# Designing a minibinder for a DUF3303 protein

A site rich in carboxylates is hard to cover, because each one that gives up water needs a polar partner in exchange. The target, a DUF3303 domain-containing protein from Hydrogenophaga, presents an acidic loop with aromatic side chains nearby. All structures and binding effects here come from computation rather than measurement.

Target sequence: MKFLAPWYEKKDAALVAELKREVPKGHTLHGIPVTALGYRDDKDDVLFALQDGTGRLAAVHLTFQVETDVRWPTFSMFASEAEWIEKMQADHAEFEA

Starting binder, 77 residues: SEYYVPEYFRGIRDILDRLEANPGDADALLVEIEDLIARLERERRHFDEEDFARIAATQKFLLRKIERAREALRAAQ

This is the structural model for those sequences.
């Protein structure tokens, strides 16, 4: 997948470990295996691919805190790479404006 | 190089998070981003062109968001 600013490729296992550390039991992402694909420079947002066979991706706003409230970390779910690309293109257009 | 790059982006992300949490702080945050921009220029020699351009573009984007927040606050008065 090719990224557009402000999004950049980052396949860092440390980001996967951080997501797992932050996500409380009962959170939508709890217990779902993921890989890190990219992040954006201007926010602590990381793009993860869900490794559950659904083809979904999640852009997660990391807090760098162990969360106990299932509302945190906040995230956006994408049903497919195509939906993700639409979001990334919108972010890029705003970034370039 | 890599030492300075993460610190600059962390500074940008901190300001953006604070702007989104409280747009009423936009005047104070403008001072902070202007300081970061000035610091980037002073430390230019520590960056290759790609890193410098990436940081500068992100700072410029943040500056535009802060100015828009300031304008919105004035329009609401």

The target loop comprises D41, D42, K43 and D44, and the site extends to strand residues Y8 and Y39 and helix residues E94 and F95. The binder meets it with helices 1 and 3. Each candidate is made from the template, the best design so far.

## R54L/F61M

Under R54L/F61M, predicted binding is far worse. Binder R54 pairs with target D41, hydrogen-bonds to Y39 and rests against Y8, while binder F61 covers target D42, E94 and F95. The candidate has no reliable placement, plausibly because leucine lacks the charge and methionine the ring.

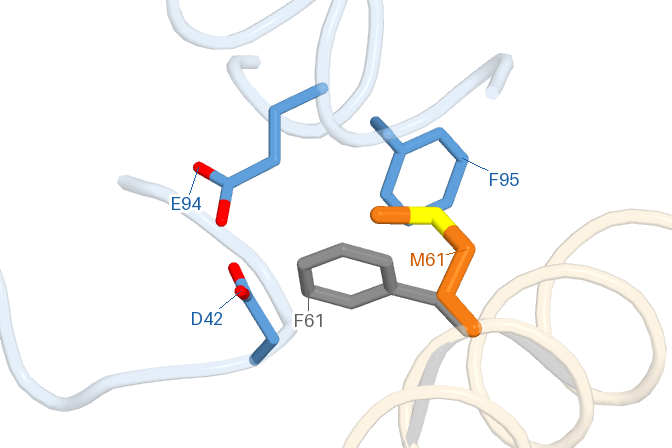
F61M overlaid on the template, with the old side chain gray, the new one orange, and target D42, E94 and F95 blue. These views use one predicted model apiece and draw its polar contacts as dashes; the text counts only contacts that most of the models share.

## R13Y/R64K

With the template as the baseline, R13Y/R64K sharply lowers predicted affinity. Binder R13 lies along the target loop, forming a salt bridge with D44 and a hydrogen bond to the D41 backbone. Binder R64 bonds to the target's F95 backbone. No convincing complex emerges; tyrosine cannot replace the salt bridge, though either mutation could be responsible.

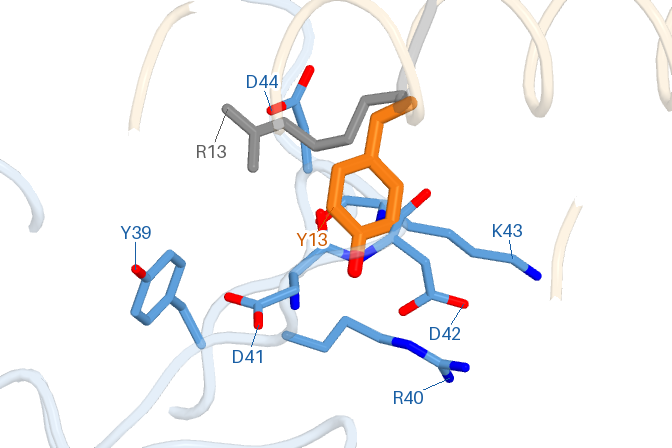
R13Y overlaid on the template, beside target Y39 through D44.

## R13E/E20P

In the event of R13E/E20P, affinity is expected to fall steeply, and the binder's position becomes uncertain. Glutamate at 13 probably repels the target's aspartates. Proline at 20 removes a salt bridge to target K43 and may distort helix 1.

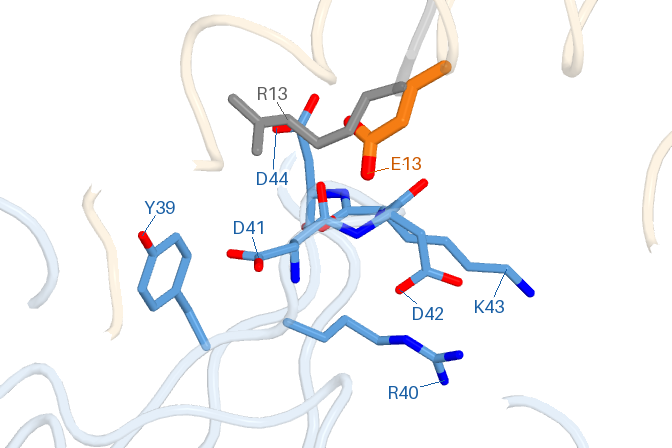
R13E overlaid on the template, facing target Y39 through D44.

## E20D/R68K

For modelled binding, E20D/R68K is essentially inconsequential, so the template stays. The shorter aspartate loses the salt bridge to target K43, and lysine loses a glancing contact with target A97. Binder R13 also sits less closely against target D41 and D44. The K43 pairing appears dispensable.

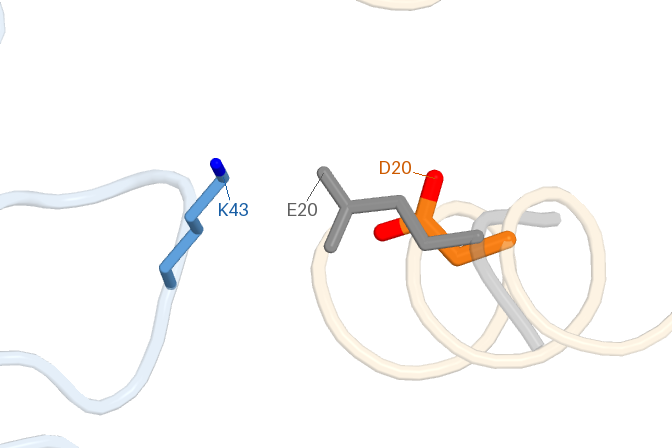
E20D with target K43.

## R13K/R64E

Given R13K/R64E, the binder is predicted to bind far worse, with no dependable pose. Lysine keeps the charge at 13 but lacks arginine's broad array of hydrogen-bond donors. Glutamate at 64 cannot donate to the target's F95 backbone and adds negative charge. Either could explain the loss.

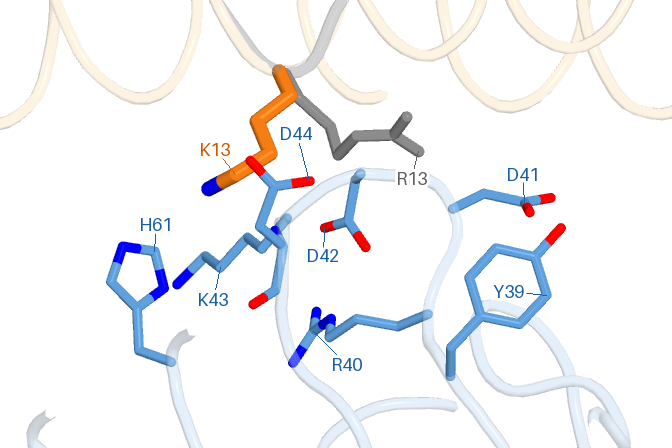
R13K overlaid on the template, near target Y39 through D44 and H61.

## L16R/R54K

Under L16R/R54K, computed binding is much worse, and no clear binding mode remains. Binder L16 leans on target D42 and K43, where arginine may fit poorly. Lysine at 54 may be unable to engage target Y8, Y39 and D41 together as arginine does.

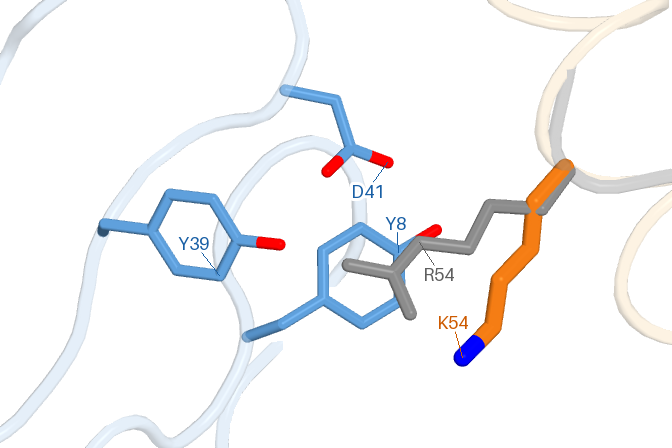
R54K overlaid on the template, with target Y8, Y39 and D41.

## P6D/F9L

Relative to the template, P6D/F9L raises predicted affinity and is carried forward. Position 6, previously without a lasting contact, now grazes target Y39, and leucine takes over phenylalanine's contact with target D41. Binder L16 and E20 both lose touch with target K43. The smaller residue at 9 may seat better, but the contacts do not clearly explain the gain.

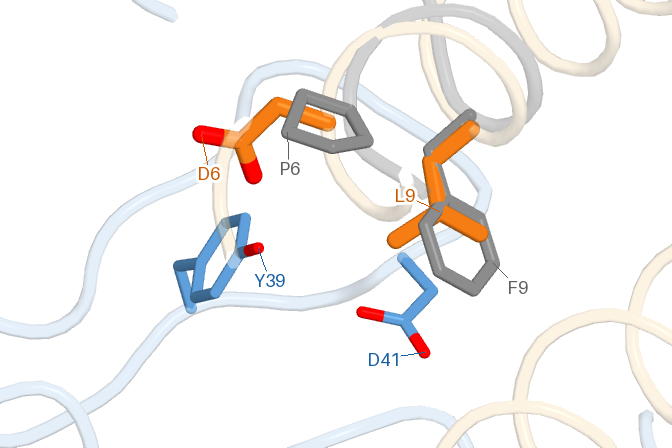
F9L and P6D with target Y39 and D41.

## D6E/K65R

With D6E/K65R, expected affinity stays about the same, and the template is unchanged. Glutamate brushes target Y39 as aspartate does. Arginine at 65 trades a salt bridge with target E94 for a faint contact, suggesting that this bridge contributes little.

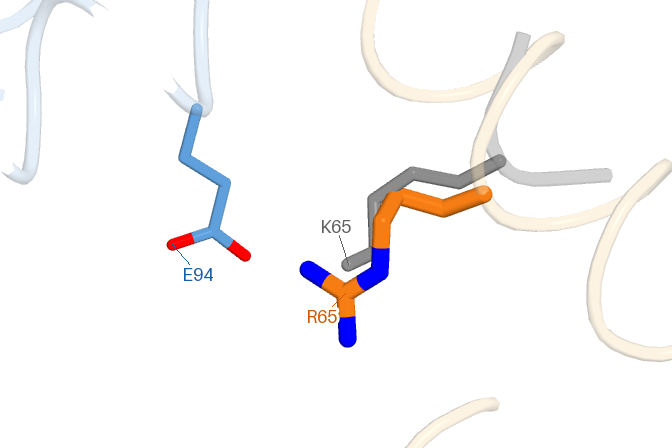
K65R with target E94.

## L9W/R13S

For predicted binding, L9W/R13S is very harmful, leaving the binder without a reliable position. Serine is probably too short to reproduce arginine's contacts along the target loop, and tryptophan may crowd target D41 where leucine fits.

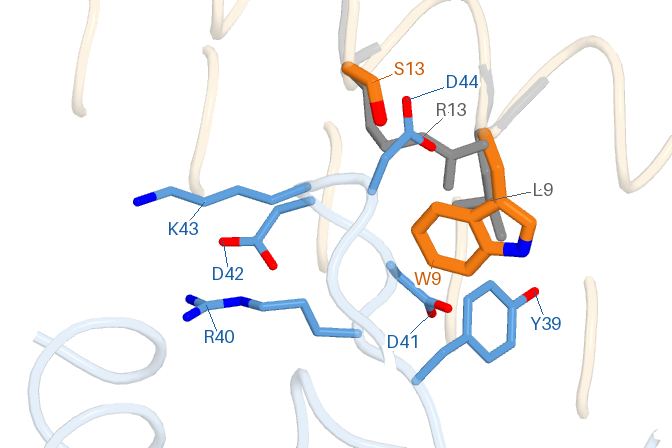
R13S and L9W overlaid on the template, beside target Y39 through D44.

## L9V/K65Y

If given L9V/K65Y, the binder is expected to bind much worse, and its placement is unresolved. Valine, shorter than leucine and less suited to helices, may miss target D41. Tyrosine removes the salt bridge to target E94, but K65R suggests that loss is tolerable, so any harm at 65 more likely comes from the ring or the missing charge.

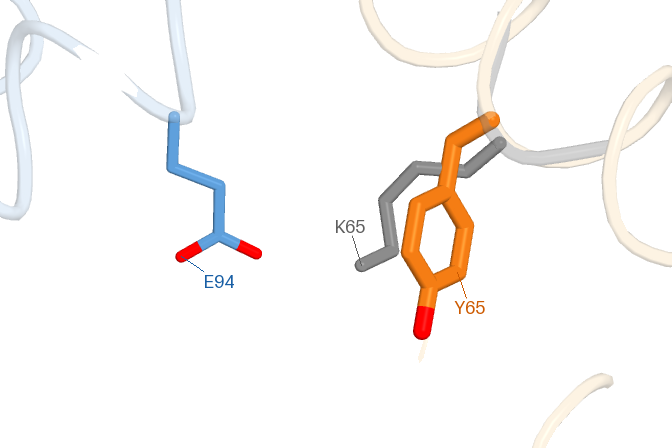
K65Y overlaid on the template, near target E94.

## L9M/F61Y

Under L9M/F61Y, modelled binding is worse. Methionine still meets target D41, and tyrosine still covers target D42, E94 and F95, but binder T58 loses its contact with D42. The added hydroxyl or the more flexible methionine may disturb the fit.

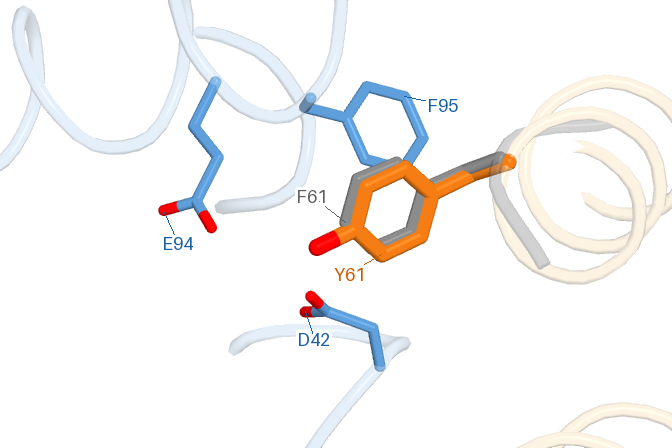
F61Y with target D42, E94 and F95.

## I15R/L40H

Against the template, I15R/L40H raises computed affinity, and both mutations are kept. Neither position holds a target contact before or after. Elsewhere, binder R10 gains a salt bridge to target D44 and binder R13 a hydrogen bond to the target's R40 backbone, while binder F61 leaves target E94. The benefit seems indirect, perhaps through altered helix packing or added positive charge.

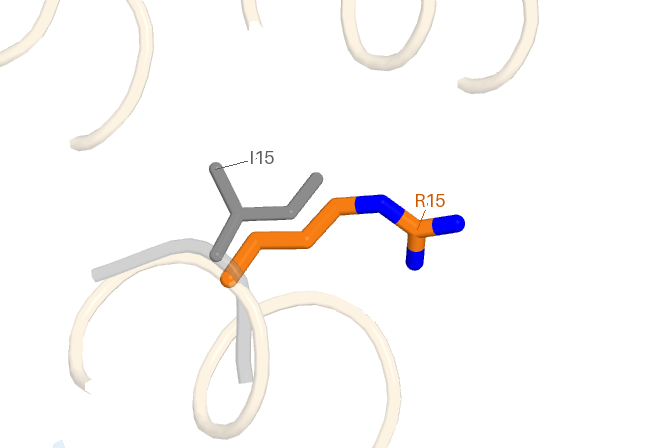
I15R, with no target residue near enough to draw.

## E7R/A53E

In the event of E7R/A53E, affinity is predicted to increase, and this candidate becomes the template. Neither the old nor the new side chains consistently touch the target, so contacts do not explain the result. Longer-range electrostatics or helix stability may contribute.

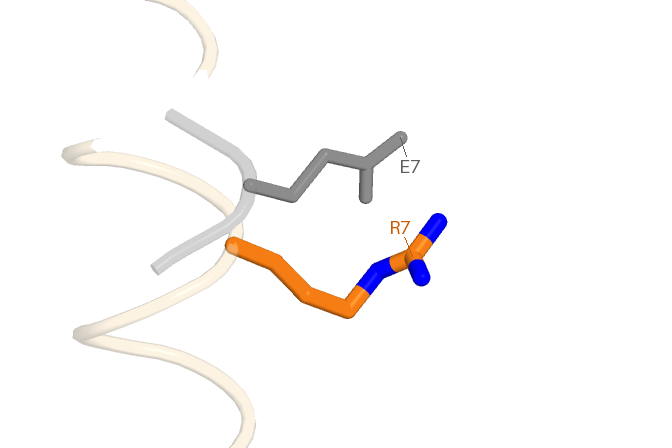
E7R, with no target residue within drawing range.

## R54N/A57S

For computed binding, R54N/A57S is severely harmful, and no trustworthy pose results. Asparagine cannot keep arginine's salt bridge to target D41 and may not reach Y8. Serine adds a hydroxyl where alanine offers target F95 a nonpolar surface.

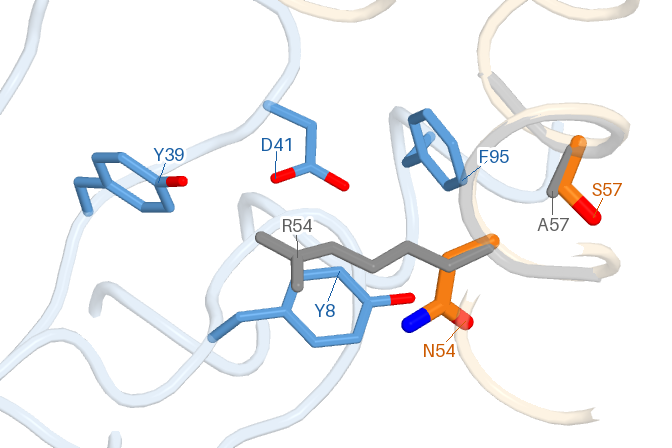
R54N and A57S overlaid on the template, with target Y8, Y39, D41 and F95.

## R13L/A57Y

Given R13L/A57Y, the binder is predicted to bind far worse, with no settled orientation. In this template, binder R13 bonds to the backbone of target R40, D41 and K43 and pairs with D44. A leucine side chain can do neither, and tyrosine at 57 may crowd target F95.

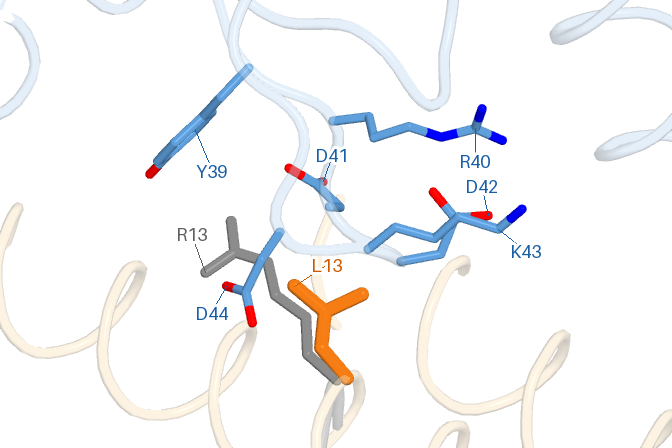
R13L overlaid on the template, along target Y39 through D44.

## L9Q/R54W

Under L9Q/R54W, predicted binding is much worse, and the complex is poorly defined. Tryptophan replaces the charged partner of target D41 with a bulky neutral ring, while glutamine alters the binder's nonpolar contact with that same aspartate. Both could weaken the hold on the loop.

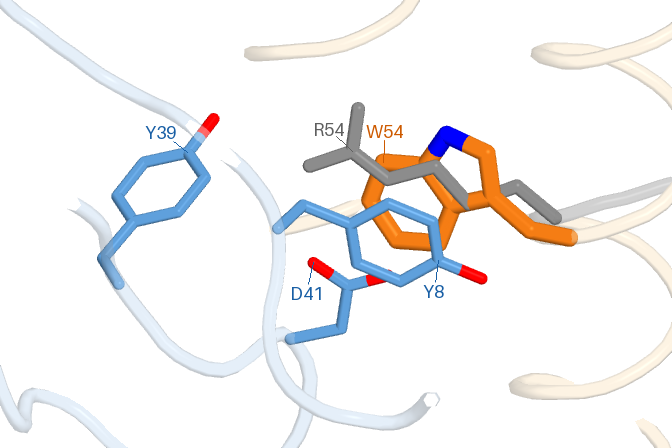
R54W overlaid on the template, beside target Y8, Y39 and D41.

## R10K/T58R

With the template as the baseline, R10K/T58R greatly lowers expected affinity and leaves no credible placement. Binder T58 sits against target D41 and D42, where arginine may be too large despite its complementary charge. Lysine at 10 may also pair less well with target D44.

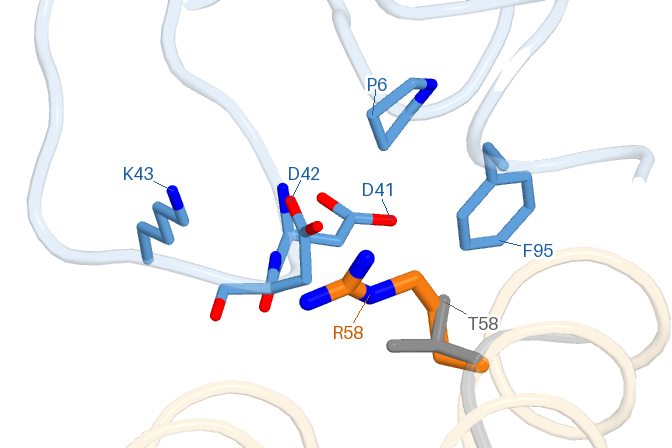
T58R overlaid on the template, with target P6, D41, D42, K43 and F95.

## L9K/F61Y

With L9K/F61Y, affinity is expected to decrease. Lysine keeps leucine's contact with target D41 and adds a salt bridge to it and a hydrogen bond to Y39. However, the ring at 61 exchanges target D42 for E94 while keeping F95, and binder R54 and T58 no longer lie snugly against D41. These losses may outweigh both the new bonds and the relief of a like-charge approach between binder D17 and target D44.

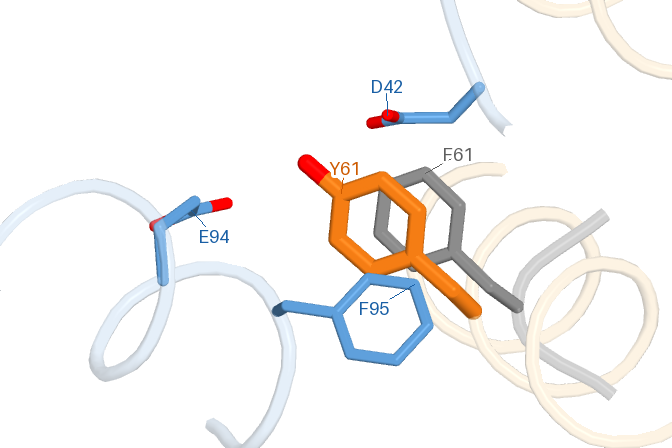
F61Y beside target D42, E94 and F95.

## The final design

The best design carries P6D/F9L, I15R/L40H and E7R/A53E. It is predicted to bind far better than the start, through a confidently modelled interface.

Final sequence: SEYYVDRYLRGIRDRLDRLEANPGDADALLVEIEDLIARHERERRHFDEEDFERIAATQKFLLRKIERAREALRAAQ

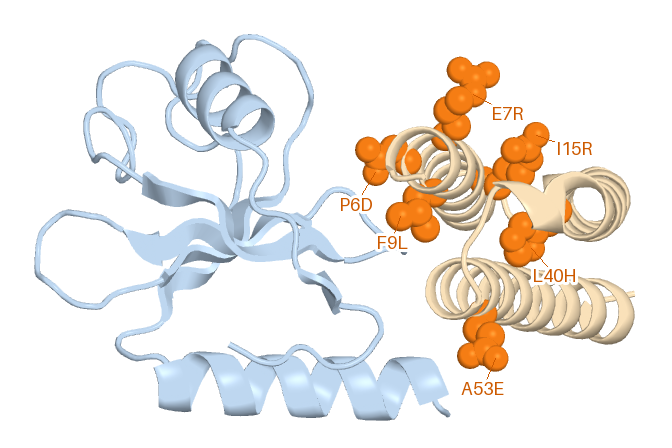
The final complex, with the target pale blue, the binder pale orange and the mutated side chains as orange spheres.

## What this target wants

The predictions favor arginines around the acidic loop: binder R13 for the loop backbone and D44, binder R54 for target D41 and Y8, and binder R10 as a further partner for D44. Every candidate replacing one fares far worse, even with lysine, although each also carries a second mutation.

Around them, the favored binder has leucines at 9 and 16, small residues at 57 and 58, and phenylalanine at 61 against target D42 and F95. At the edges, binder R64 bonds to the target's F95 backbone, binder D6 bonds to target Y39, and binder E2 pairs with target K10. Salt bridges to target K43 and E94 appear optional, and positions outside the interface can help.

The predictions argue against bulk at 57 or 58, tyrosine at 61, and acidic residues at 13 or 64, though none is tested alone. They also disfavor adding polar bonds at the cost of close packing around target D41 and D42.